# Reading a Nanobody Interface on Ribonuclease P Protein Component 4

The target is Ribonuclease P protein component 4 from a *Candidatus* Methanomethylophilaceae archaeon, possibly one domain of it: MSRRLPNATIHEIGADLIDKLLTMSEEAVRNGREDRARRYVEIAMAISGKTRVKMPKERKFCKNCHLPLMPGVTCTVRLSSHKVCMRCNVCGEVRRLPYIREQRT

The starting binder is a nanobody, numbered, like the target, straight along its chain: QVQLQESGGGLVQPGGSLRLSCAASGSISNIKAAGWYRQTPGNQRELVATIRSDGGTYYADSLKGRFTISRENAENTVYLQMNSLKPEDTAIYYCKYLKKRRGLFIKEYWGQGTQVTVSS

This is the structural model for those sequences.
Amino acid sequence: MSRRLPNATIHEIGADLIDKLLTMSEEAVRNGREDRARRYVEIAMAISGKTRVKMPKERKFCKNCHLPLMPGVTCTVRLSSHKVCMRCNVCGEVRRLPYIREQRT
Amino acid sequence: QVQLQESGGGLVQPGGSLRLSCAASGSISNIKAAGWYRQTPGNQRELVATIRSDGGTYYADSLKGRFTISRENAENTVYLQMNSLKPEDTAIYYCKYLKKRRGLFIKEYWGQGTQVTVSS
């Protein structure tokens, strides 16, 4: 009989919760519930801090107001040669991120 | 803990101007952004303009150059200068502040609104 190590189990649980919360946050935006969407991101951030699971790099949110960054919905996206610039449509804060490719390797 | 008082609304003819003010009081530290929203009957509140604590601004595309948001830090007051007003700008205008609370939490605070009516 085998059992998982406690730390590996905590990281798995934390990662699943974070992913679920970020998905719920985006759904809340689509339903016009910005307060609720912000709360889900904040809970995910708290879980990330407690479990030491990193927030997914592909699931972006506004660092200033914590709304999920959804191109064409909550943010405007501009590409430069090496950066993705995402401007929050609610507070105007810009996140500048390294260029990310879906087909890398 | 944050109280917002809007003022400056009223009745104005098309082409006119109004300046809205939103004075904040109470526990007003750690404000991340402030902004103006507007609402017509039967519709959701829509964003008009925001200003961040660092002075950066953002405007809804539909307002294109007619409105200007500004802030006076010493008095904790945010202004919306509305020029070239049109009948479709008729709405209740609400001030909103985003305050960072303990830890990671952002709290929204809303004023009670001020009526703007653009009619001949």
């Amino acid at each position: 009989m085998s059992r998982r190590l406690p730390n590996a189990t905590i990281h798995e649980i934390g990662a699943d919760l974070i992913d679920k919360l970020l998905t719920m946050s985006e759904e809340a935006v689509r339903n016009g519930r910005e307060d609720r969407a912000r709360r889900y991101v904040e809970i995910a951030m708290a879980i990330s801090g407690k479990t030491r699971v990193k927030m997914p790099k592909e699931r972006k949110f506004c660092k200033n107001c914590h709304l999920p960054l959804m191109p064409g919905v909550t943010c405007t996206v501009r590409l430069s040669s090496h950066k993705v610039c995402m401007r929050c449509n609610v507070c105007g804060e810009v996140r500048r991120l390294p260029y990310i490719r879906e087909q890398r390797t | 803990q944050v109280q917002l008082q809007e003022s400056g609304g009223g009745l104005v003819q098309p082409g006119g101007s109004l300046r809205l003010s939103c004075a904040a009081s109470g526990s007003i530290s750690n404000i991340k952004a402030a902004g103006w929203y507007r609402q017509t009957p039967g519709n959701q509140r829509e964003l008009v303009a925001t200003i961040r604590s660092d002075g950066g601004t953002y405007y809804a595309d539909s307002l294109k150059g007619r409105f200007t948001i500004s802030r006076e830090n010493a008095e904790n007051t945010v202004y919306l200068q509305m020029n070239s007003l049109k009948p479709e700008d008729t709405a209740i205008y609400y001030c909103k502040y985003l305050k960072k609370r303990r830890g990671l939490f952002i709290k929204e605070y809303w004023g009670q609104g001020t009526q703007v009516t653009v009619s001949s």

Every structure here, and every verdict on binding, is computed: a prediction model judges each variant's interface, and nothing has been measured.

## The second loop at the target's strand

What would you predict for target engagement when Y58L swaps a tyrosine in the binder's second binding loop for leucine? Probably stronger engagement, so Leu58 joins the running best. Tyr58 lies against the target's Arg87 and Asn89 and hydrogen-bonds to Asn89. Leu58 gives up that bond but touches Val90 and Gly92 as well, while the binder's Thr50 gains contact with Cys91. A plausible reason is that a greasy side chain suits a neighbor like Val90.

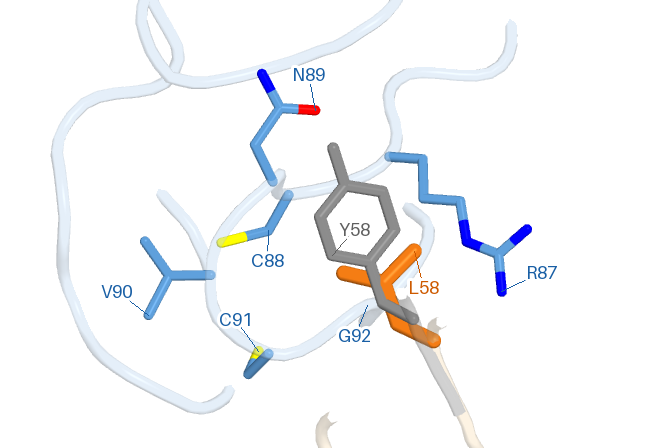
Close-up of Y58L, with the old side chain in gray, the new one in orange and target residues Arg87 to Gly92 in blue. Each close-up shows one of several predicted models, with close polar atoms joined by dashes; the discussion ignores those that don't recur across predictions.

## The long third loop

How does F105N, in the binder's third loop, compare with the running best? It probably matches it, and Phe105 stays. The phenylalanine rests on the target's Arg39 and Glu42; the asparagine keeps only Glu42, now through a hydrogen bond. Perhaps the polar bond makes up for the lost greasy surface.

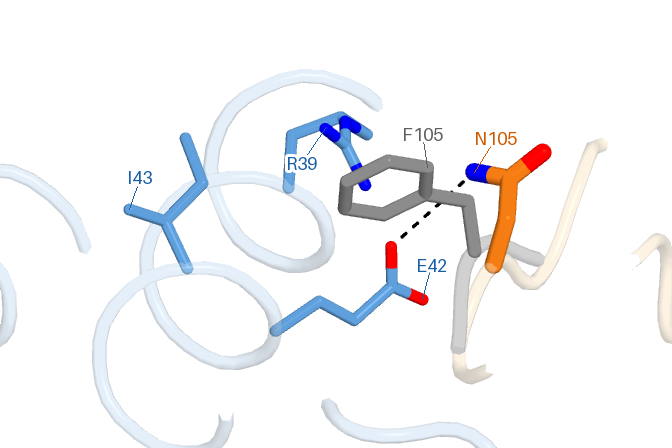
Close-up of F105N beside target residues Arg39, Glu42 and Ile43.

True or false: with L104P, one position earlier in the same loop, the variant and the running best are predicted to bind about equally? True, about equally, so Leu104 is kept. Both residues sit against the target's Glu42 and Met45, and both hydrogen-bond to His66 through their own backbone. Proline loses the touch on Ala46, and the binder's Leu98 drops its contact with Arg38. The likely reason for the tie is that most of the local contacts survive.

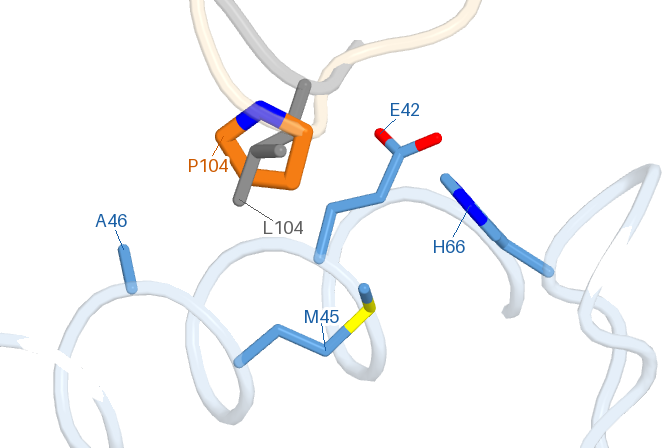
Close-up of L104P beside target residues Glu42, Met45, Ala46 and His66.

What should K100P, further back in the third loop, do to engagement? It probably strengthens it, and Pro100 is carried forward. Yet neither the lysine nor the proline holds any lasting contact with the target. The one recorded gain is elsewhere, where the binder's Leu47 now meets Val90. The contacts don't really explain this result.

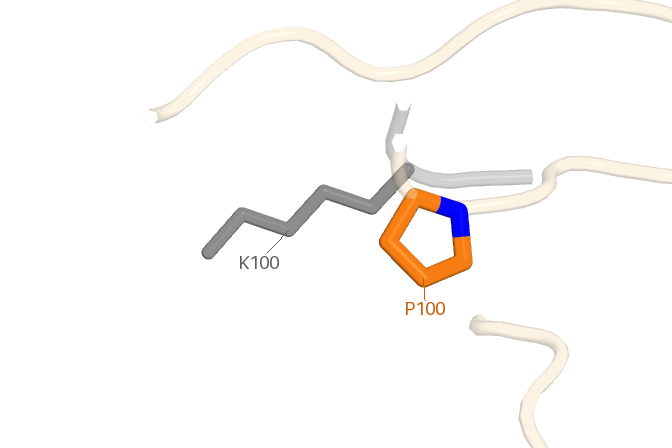
Close-up of K100P, with no target residue close enough to be drawn.

## Where the loops work together

Now three changes at once: R52F and L58Y in the second loop, and E108R near the end of the third. How does the trio fare against the running best? It probably outperforms it, and all three are carried forward.

Arg52 had a salt bridge with the target's Glu93 and hydrogen bonds to the backbone of Cys91 and Gly92. Phe52 instead lies across Arg87, Asn89, Cys91 and Gly92. Tyr58 returns, touching only Asn89. Glu108 had a salt bridge with Arg38, whereas Arg108 sits beside that same arginine, like charge near like.

The whole binder also shifts, and its Lys32, in the first loop, takes up a salt bridge with Glu93. That replacement may help the design do without Arg52, but the step cannot say which change deserves the credit.

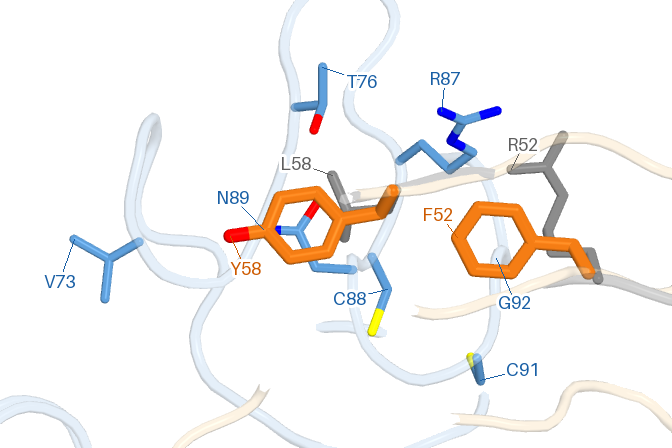
Close-up of R52F and L58Y, the old binder laid onto the new pose, with target residues Val73, Thr76, Arg87, Cys88, Asn89, Cys91 and Gly92.

True or false: a variant with A33S in the first loop, plus K96L and K99E in the third, is predicted to bind about as well as the running best? True, about equally, and none of the three is kept. Ser33 stays against Cys91 and adds a hydrogen bond to the backbone of Val90. Leu96 loses Lys96's salt bridge with Glu34, but also its uneasy closeness to Arg38. Residue 99 has no lasting contact before or after. Gains and losses may simply cancel.

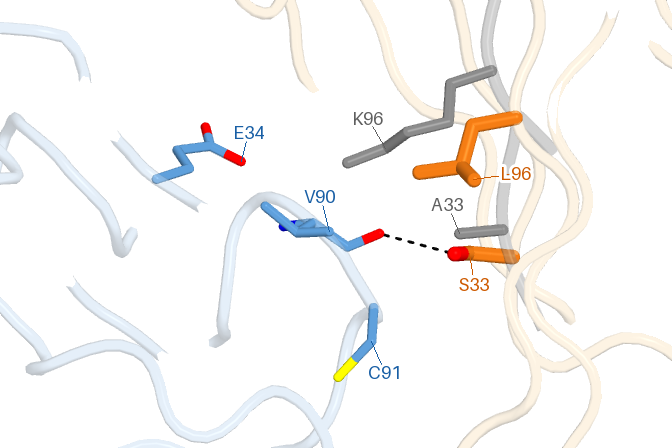
Close-up of A33S and K96L beside target residues Glu34, Val90 and Cys91.

What happens to engagement when K99E is made alone? Probably nothing, and Lys99 stays. Even a full reversal of charge leaves the prediction where it was. The likely reason is plain: neither side chain has a steady partner on the target.

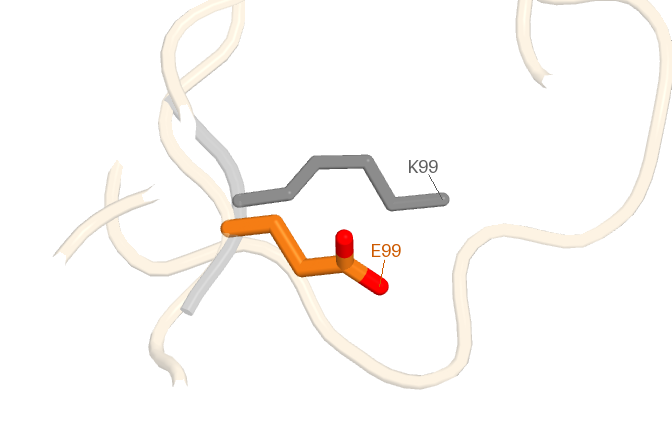
Close-up of K99E, with no target residue close enough to be drawn.

How do G56D, K96R and L98P together, one in the second loop and two in the third, compare with the running best? They probably underperform it, and all three are dropped. Asp56 gains a salt bridge with the target's Arg78. Arg96 does what Lys96 did, pairing with Glu34 while crowding Arg38. Pro98 keeps Val90 but loses Cys91.

Around them, Lys32 and Phe52 also leave Cys91, and Ile106 leaves Asn64, although Thr50 now touches Asn89 and Tyr58 bonds to the backbone of Gly72. Perhaps the loosened packing outweighs the new salt bridge, but no single change can be blamed.

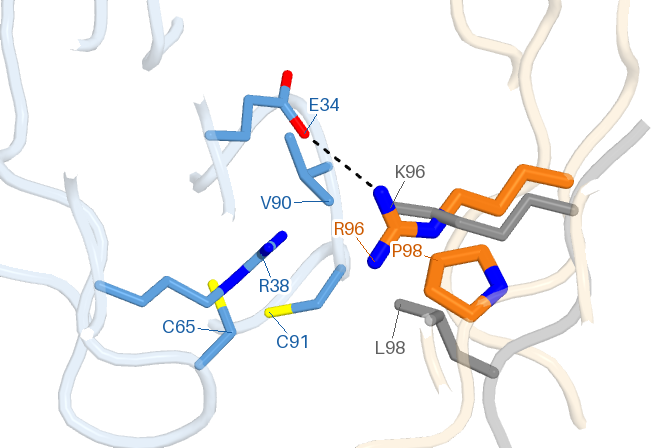
Close-up of K96R and L98P beside target residues Glu34, Arg38, Cys65, Val90 and Cys91.

## Around Asn89 and Asn64

True or false: T57G, in the second loop, leaves predicted binding about equal to the running best? True, about equally, and Thr57 remains. The threonine's backbone hydrogen-bonds to the target's Arg87, and with glycine that bond disappears. The prediction seems not to lean on it.

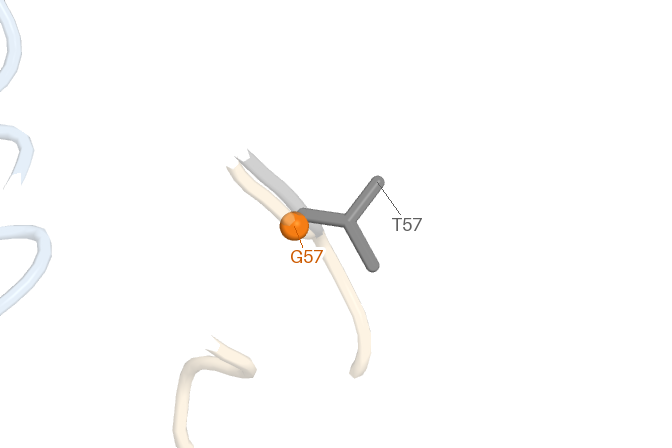
Close-up of T57G, with no target residue close enough to be drawn.

What does I106Y, in the third loop, do to engagement? It probably weakens it, so Ile106 stays. Both side chains rest on the target's Asn64, and nothing else in the contacts separates them. They leave this result unexplained.

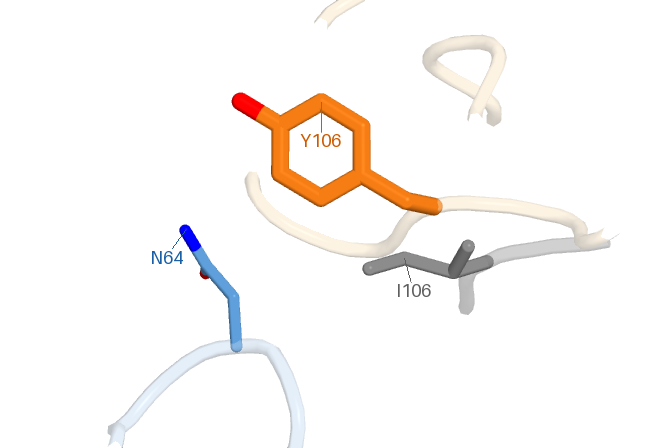
Close-up of I106Y beside target residue Asn64.

How does the binder fare when T50A and Y58G in the second loop join R108I in the third? It probably falls far behind the running best, and the trio is rejected. Thr50 hydrogen-bonds to the backbone of Asn89, Tyr58 rests on Asn89, and Arg108 lies along Arg38. With all three replaced, the model can no longer place the binder with confidence. Losing two holds on Asn89 together may be part of it, though the step does not separate the changes.

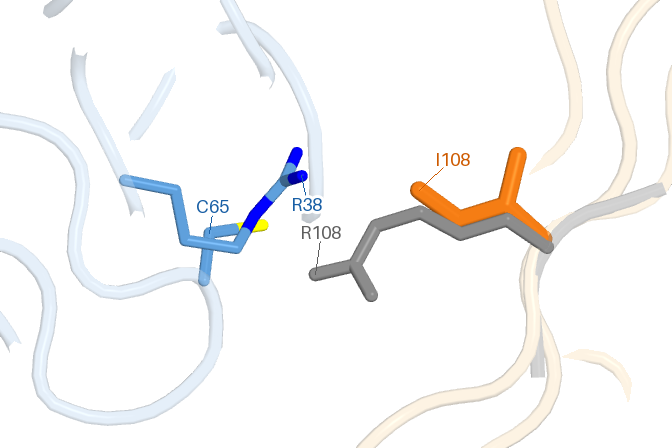
Close-up of R108I, the variant laid onto the earlier design's pose, with target residues Arg38 and Cys65.

Is it true or false that T50I, on its own, is predicted to bind about as well as the running best? False; the variant probably binds far worse, and Thr50 stays. Again the model finds no placement it trusts. Isoleucine is bulkier and greasy, and its side chain cannot make threonine's hydrogen bond to the Asn89 backbone, which is the likeliest reason.

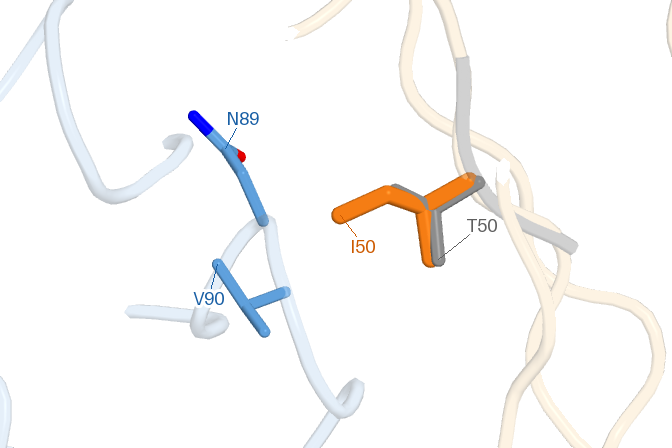
Close-up of T50I, the variant laid onto the earlier design's pose, with target residues Asn89 and Val90.

What follows for engagement from T57V? Probably no change, and Thr57 is kept. The backbone bond to Arg87 vanishes here too, while the binder's Gln44 trades its contact with Arg33 for contact and a hydrogen bond with Asn31. As with glycine, that backbone bond looks dispensable.

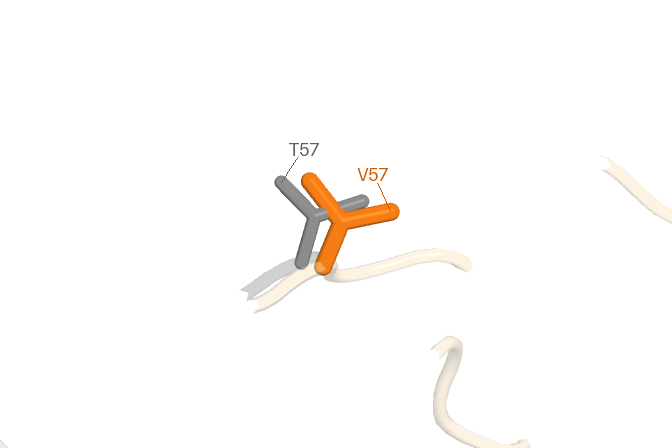
Close-up of T57V, with no target residue close enough to be drawn.

## The third loop beside Glu42

How does L98V, a small trim in the third loop, compare with the running best? It probably outperforms it, and Val98 is carried forward. Leu98 lies on Val90 and Cys91, while Val98 only grazes Asn64 and Cys91. The gains are in its neighbors: Lys32 now also touches Asn64 and Glu93, and Arg101 forms a salt bridge with Glu42. The smaller side chain may make room for these contacts.

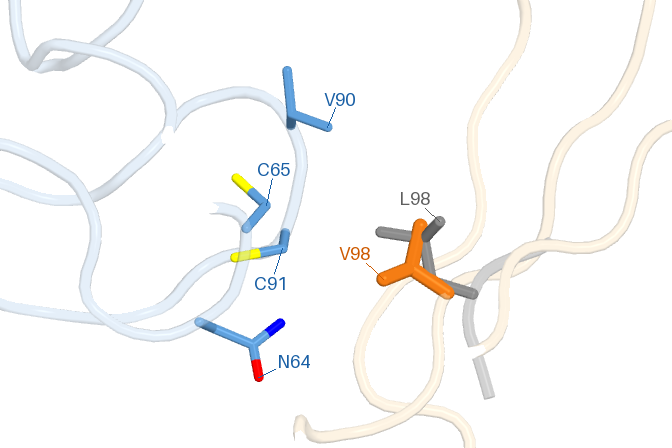
Close-up of L98V beside target residues Asn64, Cys65, Val90 and Cys91.

True or false: R101L and the running best are predicted to bind about equally? False; the variant probably binds far worse, and Arg101 stays. The arginine pairs with Glu42, hydrogen-bonds with Asn64 and His66, and rests on both. Leucine keeps no steady contact at all. An uncharged, greasy side chain cannot replace that salt bridge, which probably accounts for much of the loss.

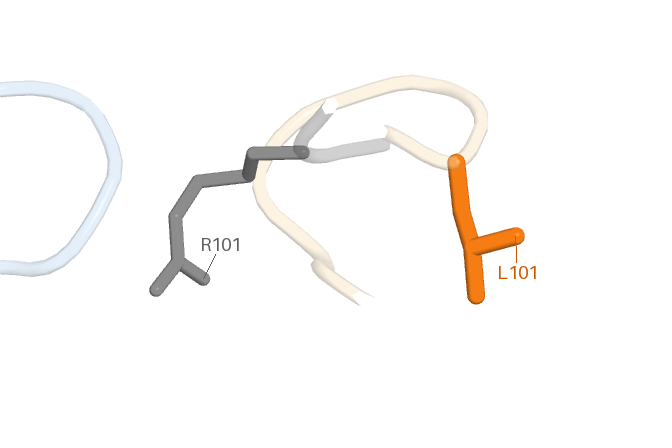
Close-up of R101L, the old binder laid onto the new pose, with no target residue close enough to be drawn.

## The aromatic residue at position 52

What is the likely consequence of F52L in the second loop? Much weaker engagement, probably, so Phe52 stays. It lies across Arg87, Asn89, Cys91 and Gly92; with leucine, the model loses its confident placement of the binder. Leucine is greasy too, but smaller and without an aromatic ring, so ring and size probably both matter here.

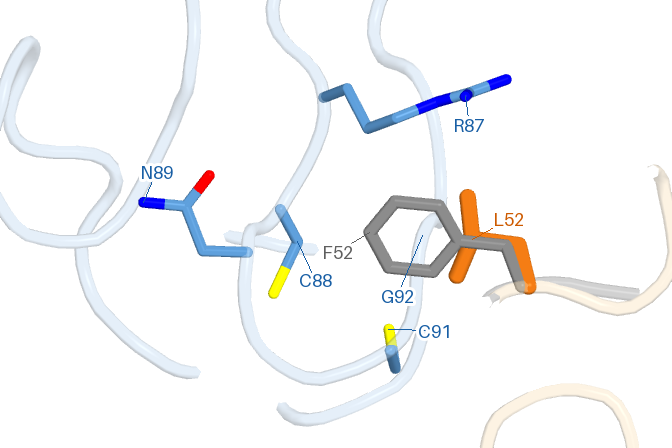
Close-up of F52L, the variant laid onto the earlier design's pose, with target residues Arg87, Cys88, Asn89, Cys91 and Gly92.

## The whole interface

The overall best is the running best that took in L98V. It differs from the start by R52F, L98V, K100P and E108R, and is predicted to bind far better: QVQLQESGGGLVQPGGSLRLSCAASGSISNIKAAGWYRQTPGNQRELVATIFSDGGTYYADSLKGRFTISRENAENTVYLQMNSLKPEDTAIYYCKYVKPRRGLFIKRYWGQGTQVTVSS

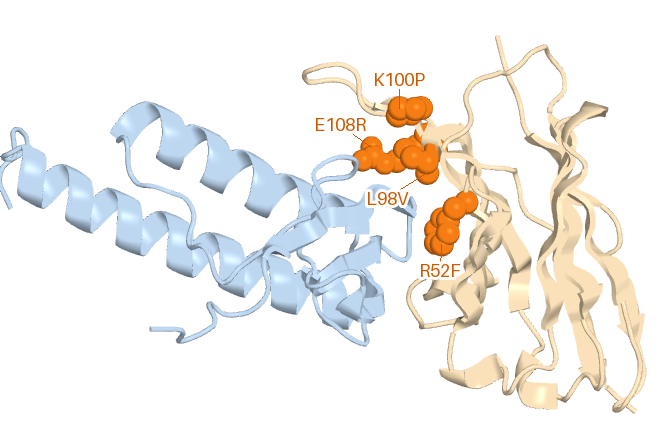
The whole final complex, target in pale blue and binder in pale orange, with the side chains that differ from the start as orange spheres.

## What this target wants from a binder

The predictions favor three anchors above all. Position 52 wants a large aromatic side chain over Arg87, Asn89, Cys91 and Gly92; leucine is not enough. Position 50 wants a small side chain that can hydrogen-bond to the Asn89 backbone, and isoleucine fails there. Position 101 wants a positive charge that reaches Glu42 and hydrogen-bonds around Asn64 and His66.

Near them, valine is favored over leucine at 98, and isoleucine over tyrosine at 106. Lys32 pairs with Glu93 in the final design, which makes a positive charge there look sensible, though it is never tested.

Other lessons are less certain. At 58, leucine helps early on, yet tyrosine returns within a winning trio, so the best choice seems to depend on the pose. Arg108 also arrives with that trio, and its place beside Arg38 gives no clear reason to prefer it. Pro100 helps for reasons the contacts don't show. Lys96 pairs with Glu34, but losing that pair, alongside two other changes, costs nothing visible.

Positions 57 and 99 tolerate change, as do 104 and 105, at least in the earlier pose. What the predictions warn against is giving up the hydrogen bond at 50, the charge at 101 or the aromatic ring at 52.